A threonine in a surface loop gave this site its signature: both helices of the starting minibinder reached it with hydrogen bonds. It belonged to our target, the crossover junction endodeoxyribonuclease RusA, an enzyme that cuts Holliday junctions in DNA.

The target sequence was: MRTLDYPVVPVPKPRMTQRDKWQKRPAVMRYRAFCDEVRSRGINLPESDYHVIFVMPMPKSWSKKKQAEMDGKPHQQKPDKDNLEKALLDAIFDDDSRIWDGRVSKVWGTIGMITVRLPE

The starting binder, 66 residues long, was: SDEEYAYRVAADLARARDRLANLERVMRERGLEGDEFYRELRQETKERIAELEEMLREFERERRAQ

Predicted complex (target, then binder):
């Protein structure tokens, strides 16, 4: 098992509107910056047999004790993991139709991060 | 345990610093030093670094109090 940790905050793909042609909505800007970071780091995935773990930053409002408890635990709220995966695949591939297999998990962490696990 | 968590926070601090360096590199390479959104993103990352540094200081105080 080979593990790669990329300190890039996961971002879901936003719903794009016609106004996005001339409006810079924060969600769209965050998504575009995410894509820049993914590409600048050369993050890649094979067409199959990957496990991507989206590490979501824990809320600042949580106590230090709560953060210690929740670190590494399942993230069971918005954003949806399929939207996170979609954003990542769009950043990596011009055409992701060749991707036919992959596992996706979403967890809490002290920072946002993308962990990629691959067979040797 | 509290020691395991502190160790992970320290590792994550190093990762957050790496992200900041990468953001600043992207900004230079793509001429985005004046971009309002990238400057906000850089500031958010700096604030996260400061939070992690404070968390480690708090853990050290608790350790000494034991």
């Amino acid at each position: 098992m080979r593990t790669l940790d990329y300190p890039v905050v996961p971002v879901p793909k936003p719903r794009m509107t016609q106004r996005d042609k001339w409006q810079k909505r924060p969600a769209v800007m965050r998504y575009r910056a995410f894509c820049d970071e993914v590409r600048s780091r050369g993050i890649n995935l094979p067409e199959s047999d990957y496990h991507v773990i989206f590490v979501m930053p824990m809320p600042k409002s949580w106590s230090k004790k709560k953060q210690a408890e929740m670190d590494g635990k399942p993230h069971q709220q918005k954003p949806d993991k399929d939207n996170l995966e979609k954003a990542l695949l769009d950043a990596i591939f011009d055409d992701d139709s060749r991707i036919w297999d992959g596992r996706v998990s979403k967890v809490w962490g002290t920072i946002g991060m993308i962990t990629v696990r691959l067979p040797e | 345990s509290d020691e395991e968590y502190a160790y992970r926070v320290a590792a994550d601090l190093a990762r957050a610093r790496d992200r900041l360096a990468n953001l600043e590199r992207v900004m230079r390479e793509r001429g985005l030093e004046g971009d309002e959104f990238y400057r906000e993103l850089r500031q958010e990352t700096k604030e996260r670094i400061a939070e992690l540094e404070e968390m480690l200081r708090e853990f050290e105080r608790e350790r000494r109090a034991q």

Every structure and every effect on binding here was predicted by computer, and none was measured.

That threonine was the target's T110, with I111 beside it. Toward one end of the site lay the target's K60, K64, Q67 and D71. Toward the other came P7 and V9, and then a helical stretch from M29 to R41. Each mutant was made from the running best and compared with it, and at first that meant the starting design.

We begin with D12Q, for which the predicted binding outcome was a heavy loss. The aspartate, on the binder's first helix, had hydrogen-bonded to the target's T110 and rested against I111. With glutamine there, the binder could no longer be placed on the target with any confidence. Glutamine is longer and uncharged, so either its reach or the missing charge may have spoiled the fit to the loop.

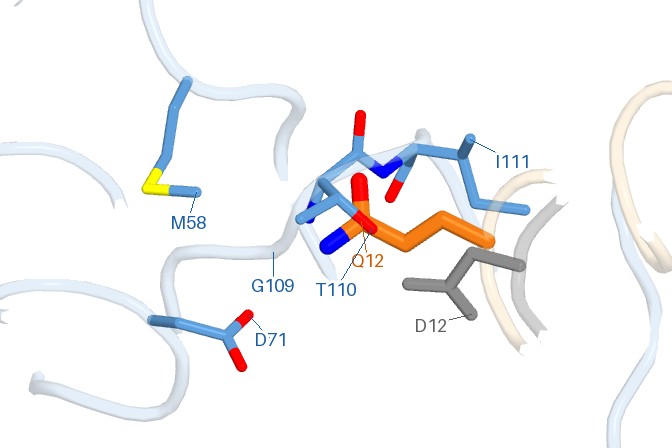
D12Q is laid onto the earlier pose, with the old side chain in gray, the new one in orange, and target residues including T110 and I111 in blue. Throughout, dashed lines are the polar contacts of just the one model drawn; the text goes by what most predictions agree on, which may be fewer bonds.

Y38V, on the second helix, probably impaired binding severely, according to the prediction. The tyrosine had laid its ring against the target's A33 and hydrogen-bonded to D36, whereas the mutant had no dependable bound arrangement. Valine is short, lacks a hydroxyl and is a modest helix former, so presumably it could not stand in for the tyrosine.

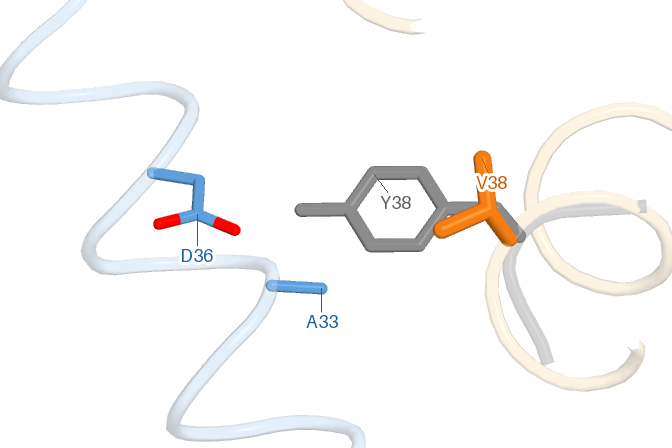
Y38V is overlaid on the earlier pose beside the target's A33 and D36.

The modelled interface after Y5F/N22Q/R30N/F37T was far less stable. The binder's Y5 had nestled among the target's Q67, A68, D71 and T110. Along the target's helical stretch, the binder's N22 had hydrogen-bonded to S40, its R30 had paired with D36, and its F37 had covered the target's M29, R30 and A33. No convincing complex remained, and the damage could not be assigned to any one mutation.

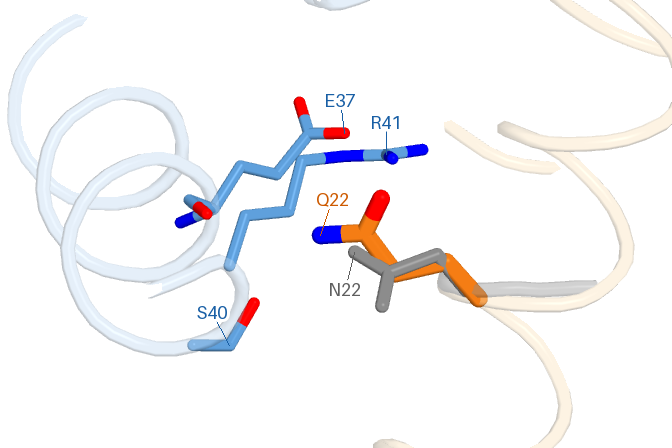
N22Q is set on the earlier pose near the target's E37, S40 and R41.

Compared with the running best, the binder carrying R15F/F37E/R48L/F59E showed a large loss of predicted affinity. Its R15 had formed a salt bridge with the target's D5, and its R48 had hydrogen-bonded to the backbone of T110; neither hydrophobic replacement could do such work. Glutamates also replaced the binder's F37, which had lain on the target helix, and F59, which had no steady partner. The binding mode became uncertain, and any of these changes could have contributed.

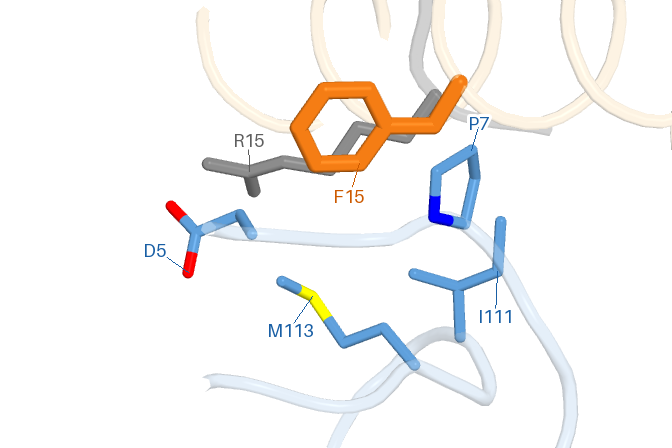
R15F is shown with the target's D5, P7, I111 and M113.

For F59N alone, the computed outcome was a steep loss. The contacts did not explain it: this phenylalanine, late in the binder's second helix, had made no lasting contact with the target, yet without it the complex could not be reliably modelled. Perhaps the ring supported the binder's own fold, or asparagine weakened the helix.

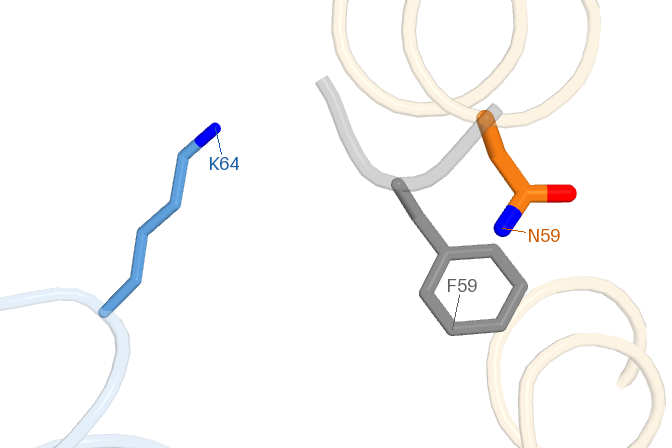
F59N appears alongside the target's K64.

D12H was predicted to impair binding badly. In place of the small aspartate that had met the target's T110 and I111 stood a bulkier, mostly neutral ring, and the binder found no clear seat. Histidine can make hydrogen bonds, as glutamine can, so that ability alone was apparently not enough here.

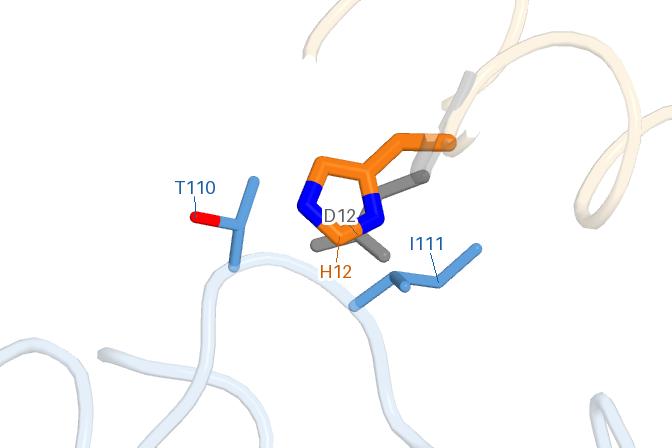
D12H is shown next to the target's T110 and I111.

After R15A/R19G/R30G/E51F, the interface was expected to be much less stable. These binder positions had formed salt bridges with the target's D5, E37, D36 and K60, respectively, and the first two had also leaned on P7. The mutant yielded no trustworthy pose. Lost charge pairs and lost packing were both candidates, as was the flexibility that glycine brings to a helix, but the group could not tell them apart.

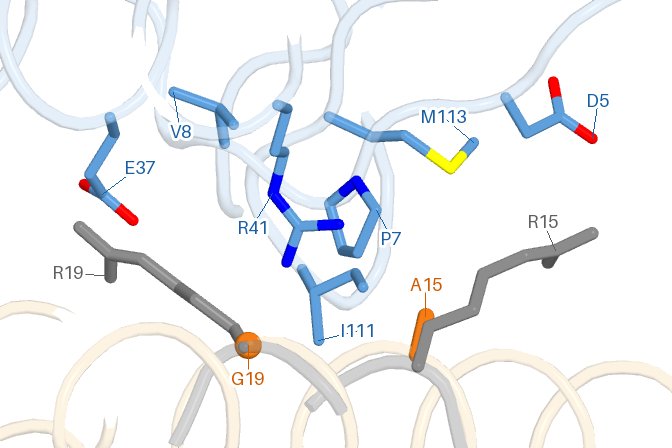
R15A and R19G are laid onto the earlier pose among target residues including D5, P7, E37 and I111.

The binder carrying D12T showed a sharp drop in predicted affinity. Threonine offered a hydroxyl on a branched side chain, but the old contacts with the target's T110 and I111 gave way to an unresolved complex. Glutamine, histidine and threonine differ widely in shape and all lack a carboxylate, which suggested that aspartate's charge, its geometry or both mattered. The starting design was still the running best.

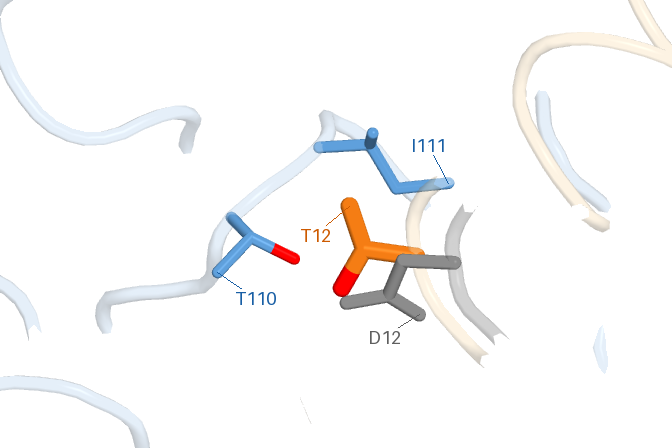
D12T is overlaid on the earlier pose by the target's T110 and I111.

The predicted outcome for E51H, on the second helix, was a gain. Glutamate had formed a salt bridge with the target's K60; histidine gave that up, stayed against the lysine and hydrogen-bonded to Q67. Elsewhere, the binder's R48 reached the target's M58 backbone and I111, and its F59 settled on K64, while its D18 left P7 and its E58 lost a salt bridge to K64. The ring may have seated this helix better than the charge pair had. E51H was carried forward.

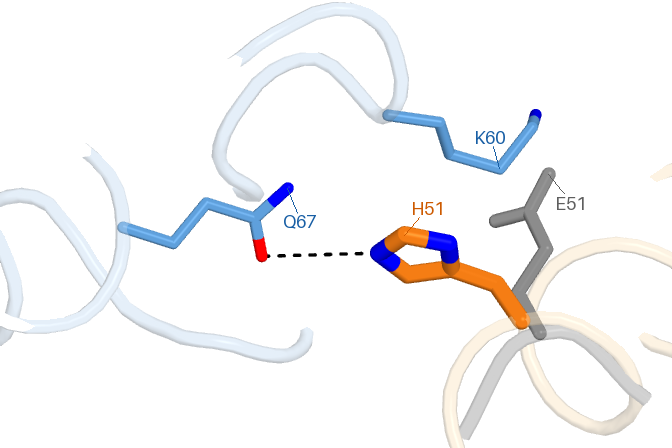
E51H is shown with the target's K60 and Q67.

H51F, at the same position, probably improved binding further, going by the prediction. Phenylalanine could not keep the hydrogen bond to the target's Q67, but it lay against both Q67 and K60. Meanwhile the binder's E47 paired with K60, and its M55 came to rest on K64. Lysine and glutamine carry hydrocarbon stems beneath their polar tips, and a flat ring plausibly suited that surface. This mutant became the running best.

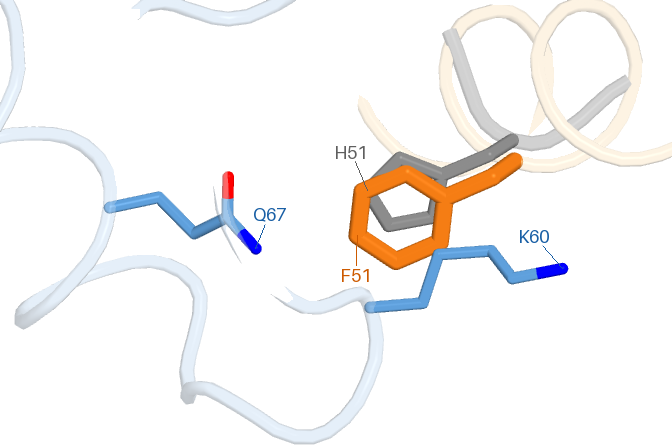
H51F appears beside the target's K60 and Q67.

The computed interface after Y5F was more stable. The ring kept the same target neighbours, Q67, A68, D71 and T110, and the only change elsewhere was that the binder's D12 lost some packing against T110. The hydroxyl therefore seemed dispensable, though the contacts did not show why removing it helped. The mutation was kept.

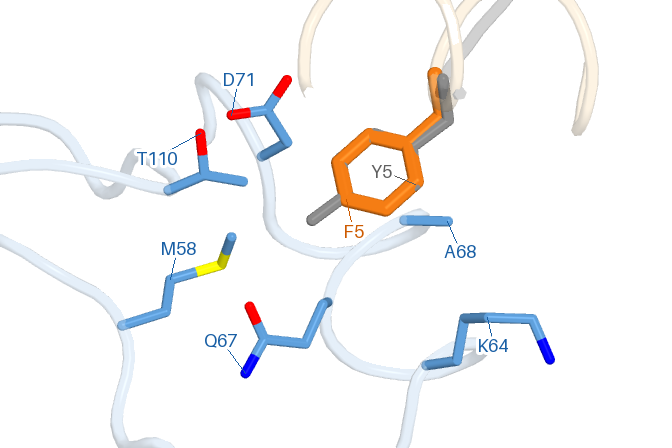
Y5F is shown among the target's M58, K64, Q67, A68, D71 and T110.

Against that running best, the binder carrying R15L/V26M/F37T/F51H showed a gain in predicted affinity. Leucine at 15 gave up the salt bridge to the target's D5 and the contact with M113, and sat on the nonpolar P7 and I111. Valine at 26 had made no steady contact, whereas the longer methionine stretched across the target's D36, E37 and S40. Threonine at 37 still met the target's M29 and R30 but let go of A33, and histidine at 51 restored the hydrogen bond to Q67.

Around them, the binder's N22 regained its hold on the target's S40 and R41, and its L23 on E37, while its R30 and E47 lost their salt bridges. Closer packing along the first helix was an appealing explanation, but no mutation could take the credit alone, and histidine at 51 had earlier done less well than phenylalanine. All four were carried forward.

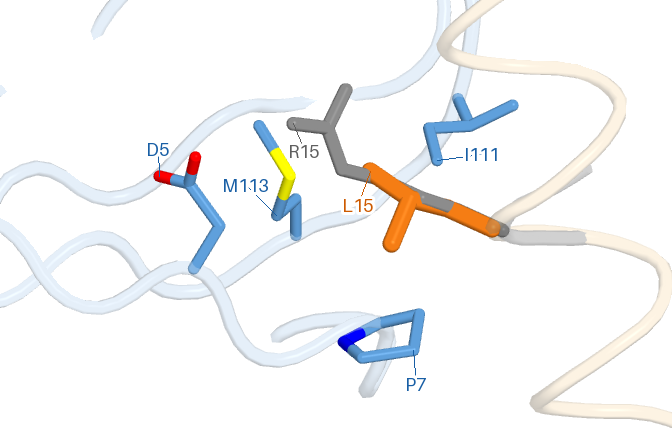
R15L is shown with the target's D5, P7, I111 and M113.

For F5Y, the predicted outcome was a wash. Tyrosine touched the target's Q67, A68, D71 and T110 just as phenylalanine had. The earlier advantage of dropping the hydroxyl did not reappear, so it may have depended on the rest of the sequence. The running best kept F5.

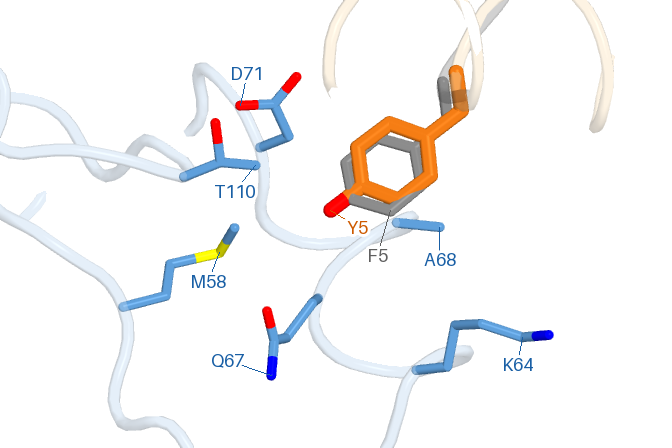
F5Y appears among target residues including Q67, A68, D71 and T110.

R19Q/R30K/L41F/R48D was expected to impair binding greatly. The binder's R19 had lain over the target's P7 and V9 and paired with E37, and its R48 had hydrogen-bonded to the backbone at M58 and T110. Its R30 and L41 had only grazed the target. With no credible complex to inspect, suspicion fell on the two well-connected arginines, especially as an aspartate side chain cannot ordinarily donate hydrogen bonds to backbone carbonyls. Crowding by the new phenylalanine remained possible too.

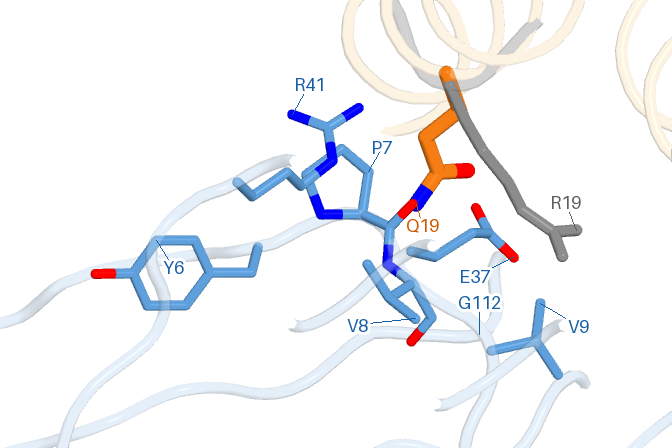
R19Q is set on the earlier pose near target residues including P7, V9 and E37.

The modelled interface after F5W was about as stable as before. The larger ring met the same target residues, Q67, A68, D71 and T110. Elsewhere, the binder's D12 came close to the like charge of the target's D71, and its F59 slipped off K64. The patch seemed to have room for tryptophan without rewarding the extra bulk, and F5 stayed.

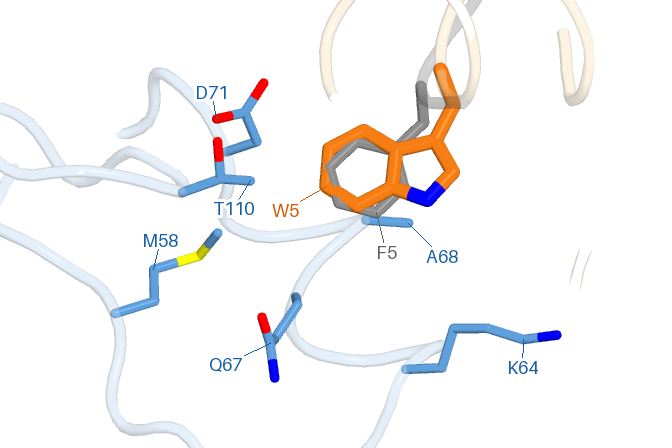
F5W is shown with the target's M58, K64, Q67, A68, D71 and T110.

The binder carrying L41V showed essentially no change in predicted affinity. Leucine, on the second helix, had only brushed the target's R30, A33 and E37. Valine rested against the target's R30, and the binder's own R30 recovered its salt bridge with the target's D36. These looked like adjustments on which little depended, and the mutation was not kept.

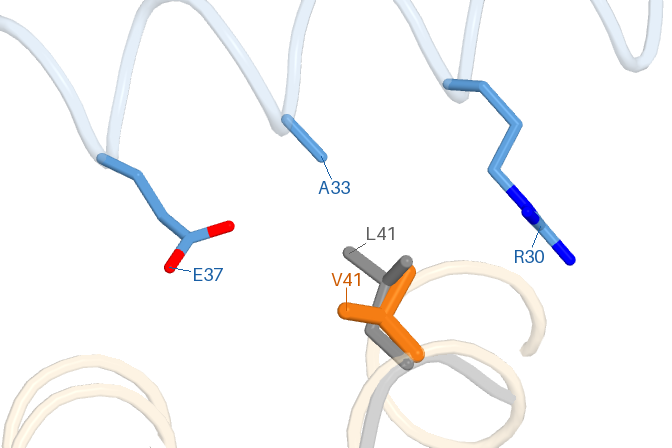
L41V appears near the target's R30, A33 and E37.

The computed outcome for R19E/E47Y/R48E/M55G was a major loss. Reversing the binder's charge at 19 put an acid where arginine had paired with the target's E37, and doing so at 48 removed the donor to the target's backbone. Glycine at 55 took away the side chain that had lain on the target's K64 and Q67, while the binder's E47 had hardly reached K60. The mutant could not be positioned reliably. Once again R19 and R48 had changed together, and in company, so their separate importance stayed unknown.

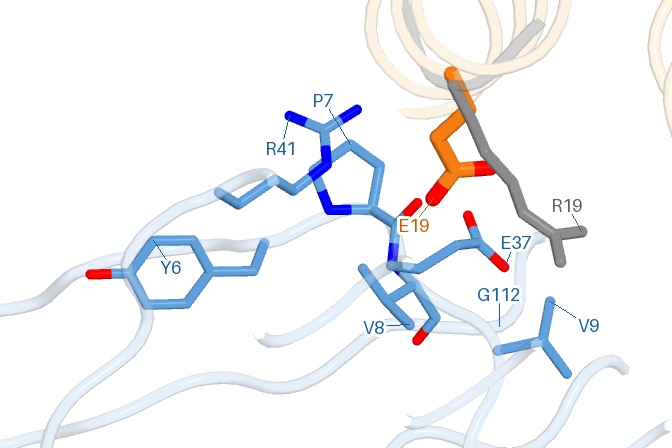
R19E is laid onto the earlier pose beside target residues including P7, V9, E37 and R41.

A14P/L15R/N22H/R30N probably made no difference to binding, as modelled. Arginine at 15 traded the target's P7 for M113 and a salt bridge to D5, and histidine at 22 kept the hydrogen bond to S40. The binder's position 30 went from glancing contact to no steady contact, and position 14 had none before or after. Farther off, the binder's E58 paired with the target's K64 and its M55 left Q67. Proline usually strains a helix, so gains and costs may have cancelled. The running best was unchanged.

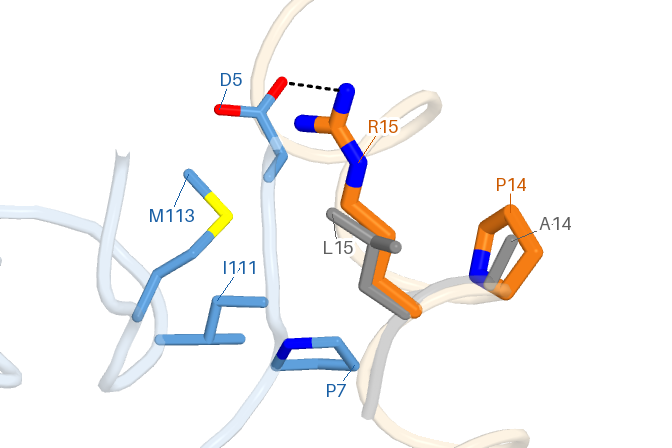
L15R and A14P are shown with the target's D5, P7, I111 and M113.

After N22H alone, the predicted interface was about as stable as before. Like asparagine, histidine hydrogen-bonded to the target's S40 and leaned on R41, and it added some packing against S40. Either polar side chain apparently served, and the binder kept N22.

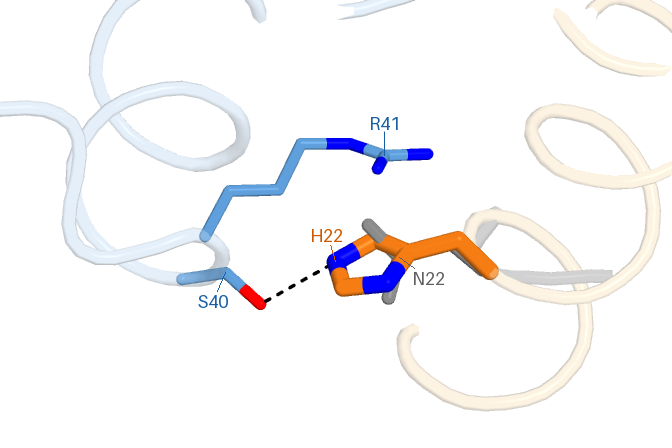
N22H appears beside the target's S40 and R41.

The best design overall was therefore the one that emerged from R15L/V26M/F37T/F51H. It differed from the start by Y5F/R15L/V26M/F37T/E51H and was predicted to bind far better, with a confidently modelled interface.

Its sequence was: SDEEFAYRVAADLALARDRLANLERMMRERGLEGDETYRELRQETKERIAHLEEMLREFERERRAQ

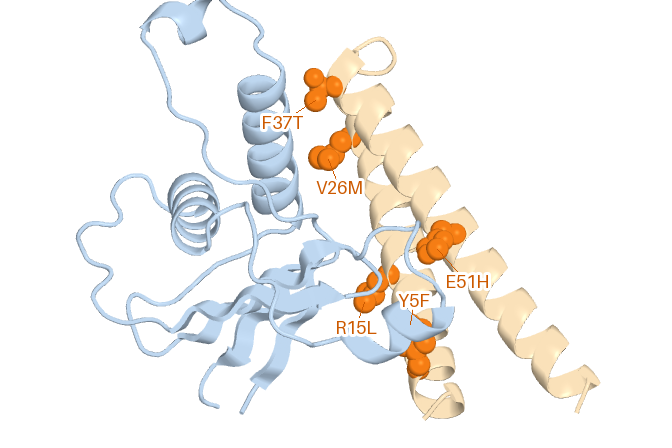
The whole final complex shows the target in pale blue and the binder in pale orange, with side chains that differ from the start as orange spheres.

So what did this target want from a binder? At the central loop, the predictions favored an aspartate at binder position 12, hydrogen-bonded to the target's T110, and on the target helix they favored a tyrosine at 38, reaching A33 and D36. The favored designs also kept an arginine at 48 for the target's backbone at M58 and T110, and another at 19 for P7, V9 and E37, though the evidence for both came only from combined mutations.

Around the target's K60, K64 and Q67, the predictions favored rings. Binder position 5 accepted phenylalanine, tyrosine or tryptophan, with phenylalanine never behind. At 51, single mutations put phenylalanine ahead of histidine and histidine ahead of glutamate, although the best design carried histidine. Phenylalanine was far preferable to asparagine at 59. Leucine at 15 and methionine at 26 supplied packing as part of a favorable group, while 22 took asparagine or histidine and 41 took leucine or valine. Complementary charges completed the modelled interface: the binder's R8 faced the target's D71, its D18 faced R41, its E40 and E44 faced the target's R30, and its E62 faced K64.

The changes to avoid, on these predictions, were replacing the binder's D12, shrinking its Y38 or F59, and making sweeping substitutions that stripped out R19 or R48 or put glycine into its helices.